User: Which surface of the target does the binder cover? The target is an antibiotic biosynthesis monooxygenase from Pseudomonadota, and the binder is a nanobody.

Target sequence: MAIKFIVAVITAESGHADVVQKTLEAAVPVVRQEPGCLQYELHHDQSKPGRFVMVEQWQDAEALKLHSEAPAFRQLSGVLNGRASLDILDLAKIV

Starting nanobody: EVQLVESGGGLVQAGGSLRLSCVASGITIFGRRMAWYRQPPGNERDWVATIRSSGTEYADSVKGRFTVSRDNAKNTLYLQMNSLEPEDTATYYCWDTLFDIWGQGTLVTVSS

The two are predicted to dock like this:
Amino acid sequence: MAIKFIVAVITAESGHADVVQKTLEAAVPVVRQEPGCLQYELHHDQSKPGRFVMVEQWQDAEALKLHSEAPAFRQLSGVLNGRASLDILDLAKIV
Amino acid sequence: EVQLVESGGGLVQAGGSLRLSCVASGITIFGRRMAWYRQPPGNERDWVATIRSSGTEYADSVKGRFTVSRDNAKNTLYLQMNSLEPEDTATYYCWDTLFDIWGQGTLVTVSS
């Protein structure tokens, strides 16, 4: 089973950056305890206020699928909807 | 138990319109790259459109006639089809590209 490399780009709408950041921060310790989570690290884009990046690695596609179904991700998605855009990049590692 | 279920297909006269729905369960569609494909009778599945947070892309054959949208609150992807032609007759599928999940399809028949 191949490791799944994910980058999620979250761009807060005007006026929502603080709540978006706090929501993402709260999710990190919960998601890190999920089966097969190898990496879940939150970053802020220093050149664009309100843009956040989650860098993720999952043991396999099943672990990623379970994450996408998990209460933590559903709760996060519910808060972000209407407050931020989310773009999930499914990556293949070159080197 | 992730599922995608298409609906809204049927028989329509050339020049008419239909709106297809794809309801997702077991996952949220928020932030996902999703697509519509169609399979004309006796042919391979053809790409119709792809939607991402950054925008939507369309096959040349449907540009200006079809529009993809999503309603995150209803966890539903839509395909609005206008100015339908007999060549649009096909079974239409929605697809979640990340997990390679397809719906069962909904048949659209465009009569002349």

Model: The site spans helical residues from A61 to L80, the loop residue N81, a strand from A84 to D90, and I6 on another strand. Numbering is sequential along each chain, with no antibody scheme. All structures and binding effects here are computed, not measured. Each round tests one binder replacement against the template, the best design so far. That is initially the starting nanobody, which the model cannot place reliably on the target.

User: Without a reliable placement, L98 in CDR3 has no known contacts. I'm worried L98→N might wreck binding. Should I be?

Model: Yes, binding is predicted to worsen. This variant cannot be placed reliably either, so contacts offer no explanation.

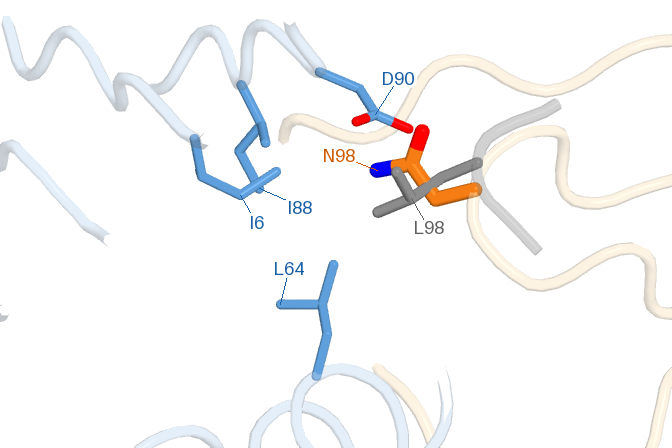
L98→N near the target's I6, L64, I88 and D90, with the old side chain gray, the new one orange and target residues blue. These views use one predicted model apiece and draw its polar contacts as dashes; some don't hold up in repeat predictions, and the text doesn't count them.

User: S53 in CDR2 likewise has no assignable partners. What happens to binding in the S53→F variant?

Model: It likely goes down. The binder's position stays uncertain with the large aromatic side chain, and the template is unchanged.

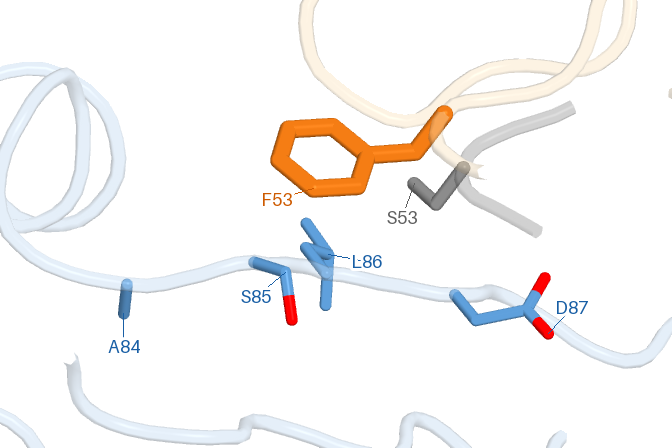
S53→F beside the target's A84, S85, L86 and D87.

User: At that same serine, does the S53→G variant lose affinity for the target?

Model: No, it gains a great deal of predicted affinity and becomes the template. The binder now has a credible placement, with G53 grazing the target's S85, L86 and D87. Having no side chain and a more permissive backbone, glycine may let CDR2 settle against this strand.

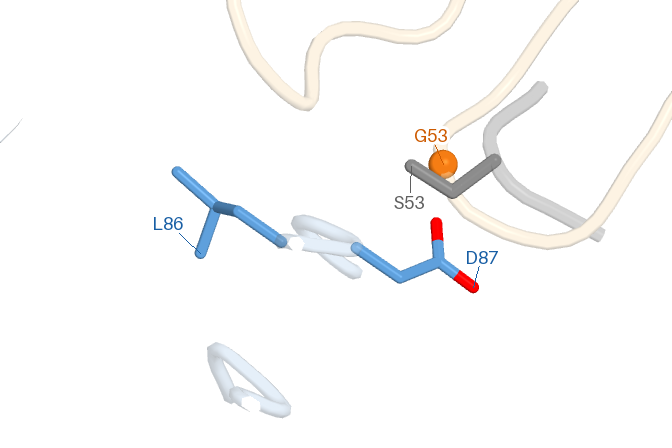
S53→G with the target's L86 and D87.

User: In this template, F30 of CDR1 rests against the target's S77, L80, N81 and L86. Is binding enhanced by the F30→R variant?

Model: No, it is predicted to be greatly diminished, and the placement becomes uncertain again. A patch built around two leucines probably accommodates an aromatic ring far better than a charged group.

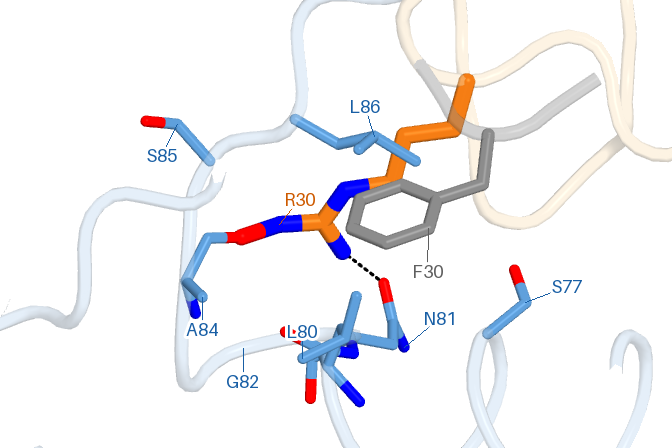
F30→R amid the target's S77, L80, N81 and L86.

User: T97 in CDR3 makes no consistent contact with the target. Evaluate the effect of T97→S on affinity.

Model: Predicted affinity increases sharply, so S97 joins G53 in the template. Serine makes no consistent contact either, but the binder's R52 gains a hydrogen bond to the backbone of the target's I88. Removing a methyl group may let the loops settle differently, though the contacts don't show how.

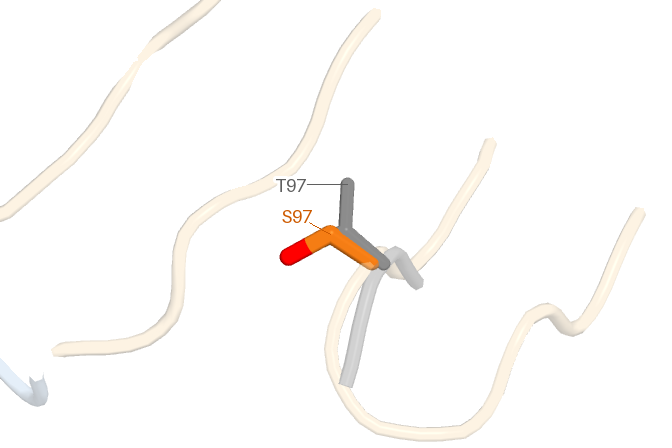
T97→S, with no target residue close enough to be drawn.

User: R32 in CDR1 only brushes the target's S68 and I88. I'm worried R32→K might wreck binding. Should I be?

Model: Yes, binding is predicted to worsen. Lysine keeps the positive charge and the light touch on I88 but no longer reaches S68. Arginine's broader tip may fit better, although so faint a contact explains little.

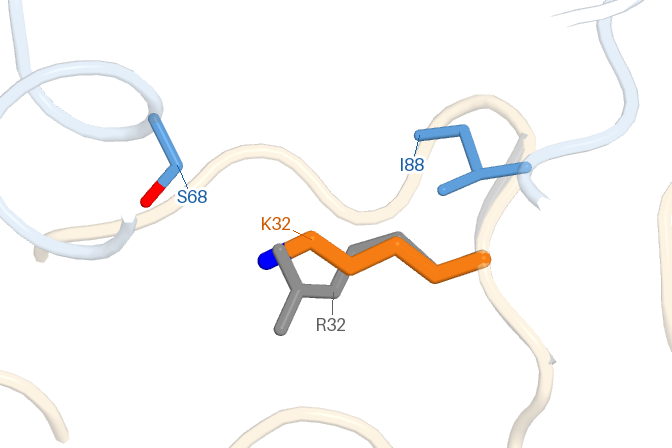
R32→K near the target's S68 and I88.

User: The binder's L98 now lies against the target's L64 and D90. What happens to binding in the L98→Y variant?

Model: It likely goes down a long way. Tyrosine keeps both partners and adds the target's I6 and I88. However, the binder's R52 loses its bond to I88, and its F99 leaves the target's S68. The larger ring seems to make its extra contacts by displacing other parts of the interface.

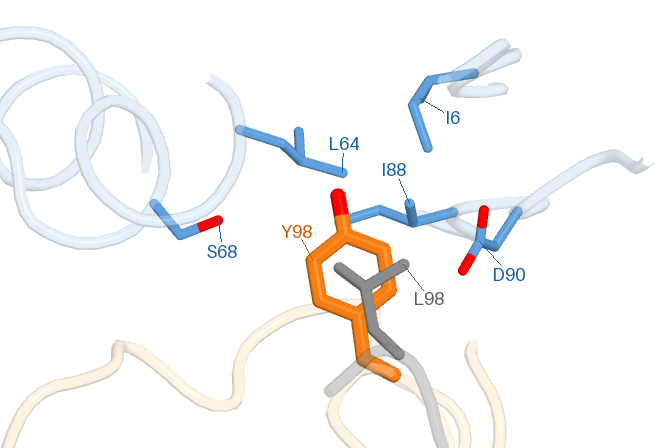
L98→Y among the target's I6, L64, S68, I88 and D90.

User: The backbone of the binder's G53 now hydrogen-bonds to the target's D87. Does the G53→S variant, which restores the original residue, lose affinity?

Model: Yes, much of the predicted affinity is lost. Serine bonds to the backbone of the target's L86 and leans on D87, while the binder's F30 picks up the target's N81. But the hydrogen bonds from position 53 and the binder's S54 to D87 disappear, as does R52's to I88. Even a small side chain appears to shift CDR2 out of alignment.

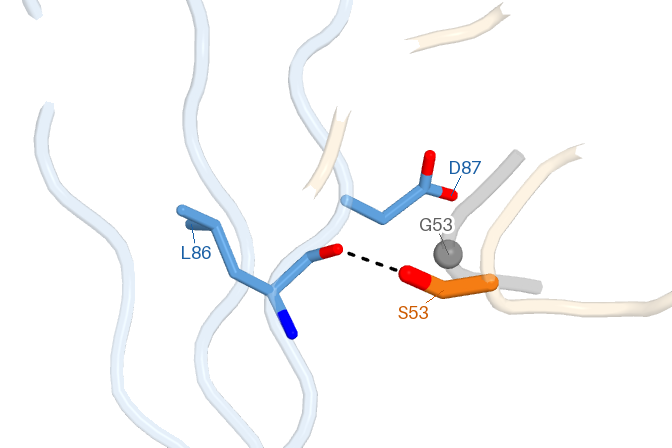
G53→S next to the target's L86 and D87.

User: The binder's F30 currently sits on the target's S77, L80 and L86. Is binding enhanced by the F30→P variant?

Model: No, it is heavily diminished in the predictions. Proline only skims the target's L86 and I88. The binder's R52 loses its salt bridge to D87 and its bond to I88, and S54 also lets go of D87. Proline probably leaves the patch unfilled and constrains CDR1, with effects that spread to CDR2.

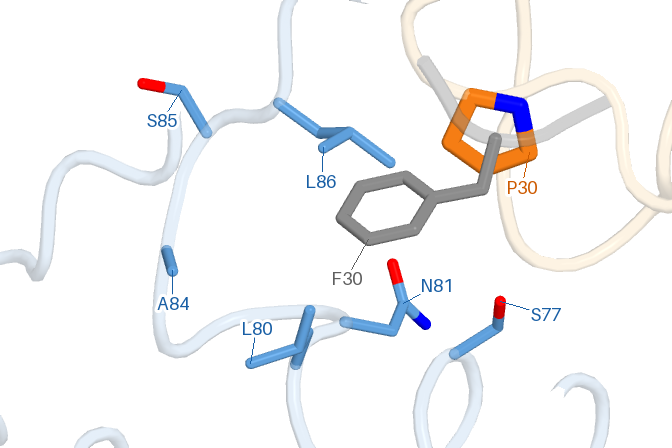
F30→P facing the target's S77, L80, N81 and L86.

User: Back to G53 and its backbone bond to the target's D87. Evaluate the effect of G53→P on affinity.

Model: Computed affinity decreases steeply. Proline presses on D87 but has no backbone NH to donate. The binder's V2 gains the target's E69, and F30 gains S85, yet R52 loses both its salt bridge and its hydrogen bond, and S54 loses its bond too. With serine and proline both falling short, this position seems to need glycine's small size or backbone freedom.

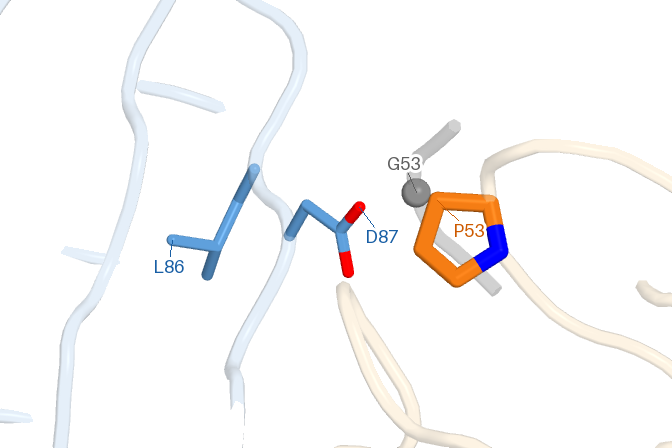
G53→P against the target's L86 and D87.

User: Next door in CDR2, S54 hydrogen-bonds to the target's D87. I'm worried S54→Y might wreck binding. Should I be?

Model: Yes, binding is expected to weaken. Tyrosine lies against D87 without bonding to it, and the binder's R52 loses its bond to I88. A short polar side chain probably meets the carboxylate at the proper distance, whereas tyrosine's hydroxyl sits too far out.

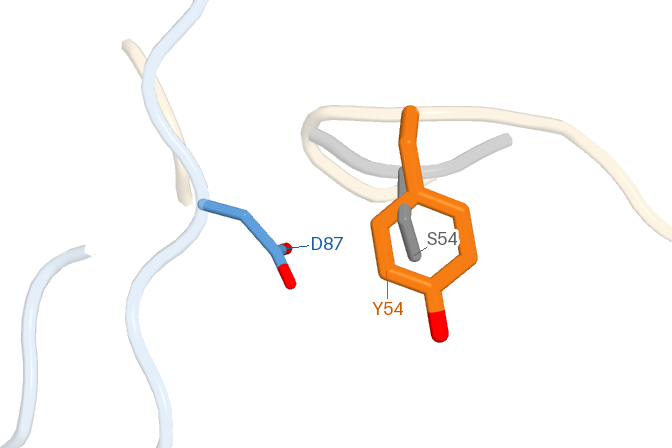
S54→Y beside the target's D87.

User: R52 in CDR2 forms a salt bridge with the target's D87 and a hydrogen bond to the backbone of I88. What happens to binding in the R52→N variant?

Model: It likely goes down. Asparagine makes only glancing contact with D87, and the binder's S54 loses its bond there as well. Shorter and neutral, asparagine presumably lacks the reach and charge to engage both target residues.

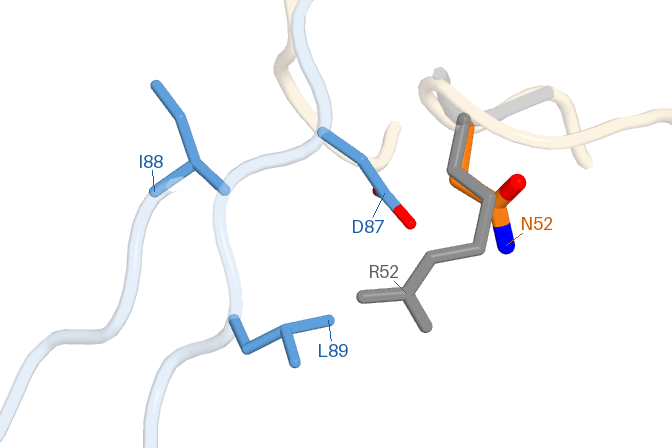
R52→N near the target's D87, I88 and L89.

User: G31 in CDR1 shares a backbone-to-backbone hydrogen bond with the target's I88. Does the G31→R variant lose affinity?

Model: Yes, the predicted loss is large, and the model can no longer place the binder reliably. That bond requires the two main chains to come close, which probably leaves no room for a long side chain.

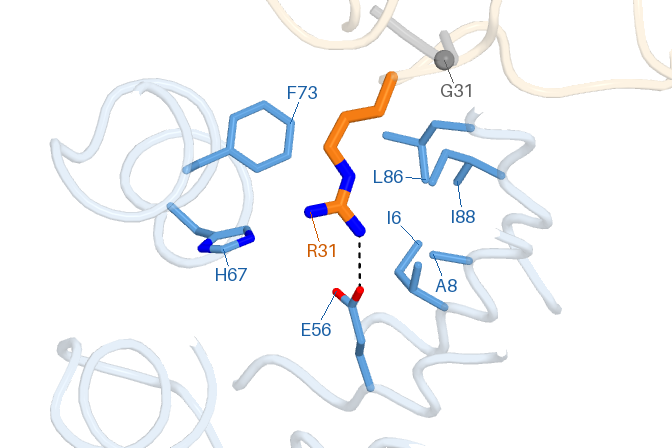
G31→R with target residues including I6, F73, L86 and I88.

User: Returning to L98, which contacts the target's L64 and D90, is binding enhanced by the L98→F variant?

Model: No, predicted binding is diminished. Phenylalanine keeps D90 but trades L64 for I88, and the binder's R52 loses its bond to I88. Tyrosine breaks that bond too, suggesting that aromatic rings fit here less well than leucine. Asparagine also falls short, though in the earlier template, so leucine's size and nonpolar character may both matter.

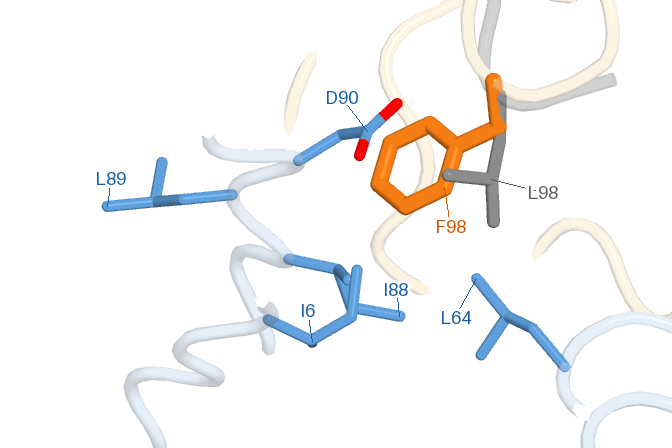
L98→F among the target's I6, L64, I88, L89 and D90.

User: The template still has F30 on the target's S77, L80 and L86. Evaluate the effect of F30→T on affinity.

Model: Modelled affinity decreases greatly. Threonine retains only L86. The binder's R52 loses its bond to I88, and its framework residue N72 loses a hydrogen bond to the target's N81. Threonine is probably too short and polar to span the patch between helix and strand.

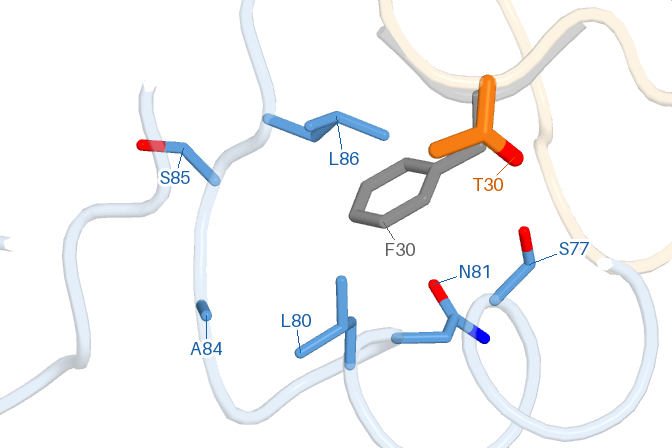
F30→T facing the target's S77, L80, N81 and L86.

User: With the same three contacts at stake, I'm worried F30→L might wreck binding. Should I be?

Model: Yes, binding is predicted to worsen severely. Leucine holds the target's S77 and L86 but misses L80, and R52's bond to I88 again disappears. Being hydrophobic is apparently not enough. Together with arginine, proline and threonine, this points to a need for phenylalanine's broad, flat ring.

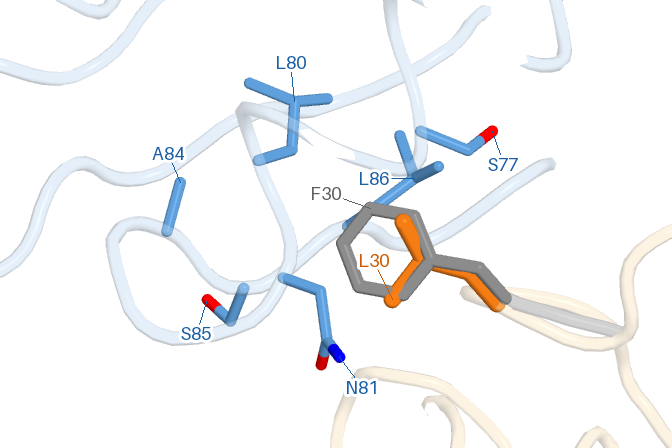
F30→L amid the target's S77, L80, N81 and L86.

User: T28 in CDR1 lies against the target's F73. What happens to binding in the T28→I variant?

Model: It likely goes up, and I28 enters the template alongside G53 and S97. Isoleucine keeps F73 and also reaches the target's R74. It is branched like threonine but longer and nonpolar, which probably suits the aromatic ring and the hydrocarbon stretch of the arginine.

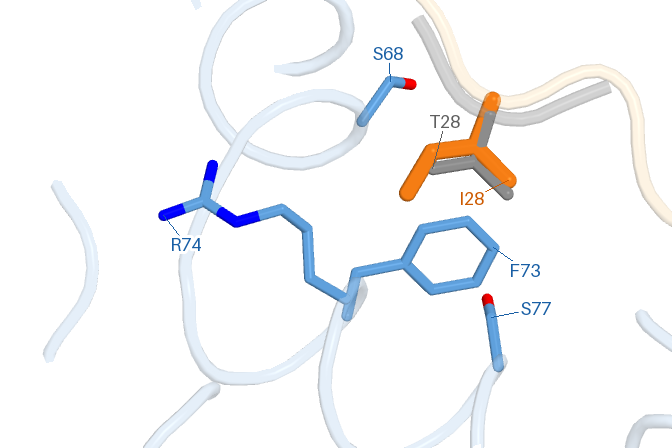
T28→I near the target's S68, F73, R74 and S77.

User: In this template, G31 keeps its backbone bond to the target's I88. Does the G31→F variant lose affinity?

Model: Yes, predicted affinity drops sharply, and no reliable placement remains. Arginine and phenylalanine differ in chemistry but give the same result, so bulk, or the loss of glycine's backbone freedom, is the likely cause.

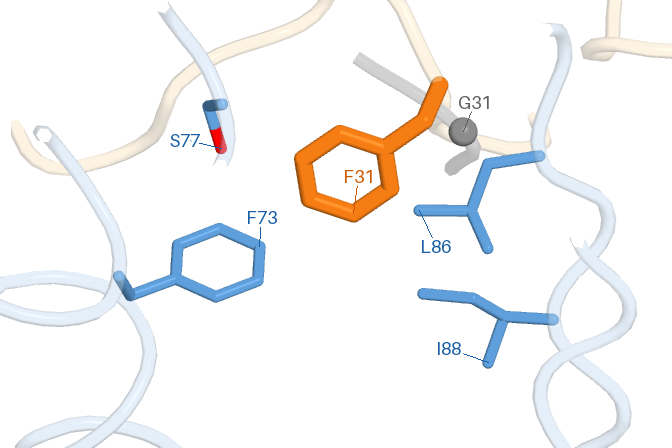
G31→F among the target's F73, S77, L86 and I88.

User: Which design comes out best overall?

Model: The one carrying T28→I, S53→G and T97→S. It is predicted to bind far better than the starting nanobody, with an interface modelled at high confidence.

Its sequence: EVQLVESGGGLVQAGGSLRLSCVASGIIIFGRRMAWYRQPPGNERDWVATIRGSGTEYADSVKGRFTVSRDNAKNTLYLQMNSLEPEDTATYYCWDSLFDIWGQGTLVTVSS

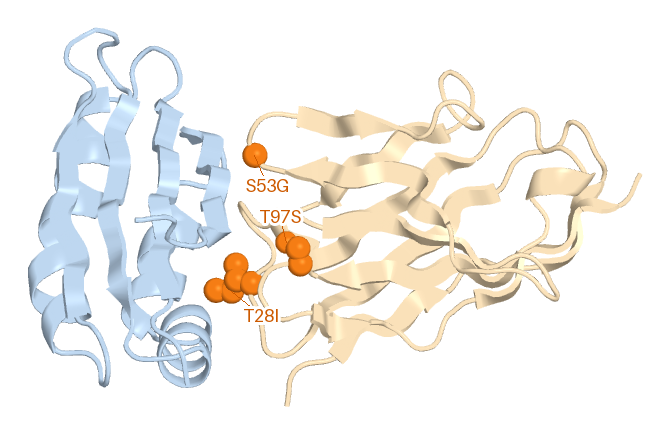
The whole final complex, with the target pale blue, the binder pale orange and the side chains that differ from the start as orange spheres.

User: What does this target want from a binder?

Model: The predictions favor a close, polar fit along the target's strand at D87 and I88. The binder's G31 bonds to the I88 backbone, while G53 and S54 bond to D87, and R52 engages both residues. That calls for glycine at 31 and 53, a long, positive side chain at 52 and a small hydrogen-bonding one at 54.

Around this, they favor well-fitted nonpolar side chains: phenylalanine at 30 on the target's S77, L80 and L86, isoleucine at 28 on F73 and R74, and leucine at 98 on L64 and D90. Serine is preferred to threonine at 97, apparently indirectly, and arginine to lysine at 32. The binder's F99 on the target's L64, K65 and S68, V2 on K65, and N72 bonded to N81 complete the interface, though no round varies them.

The predictions argue against bulk at 31 or 54, side chains at 53, smaller or charged residues at 30, and aromatic rings at 98. Extra contacts tend not to pay when they cost the hydrogen bonds to the target's D87 and I88.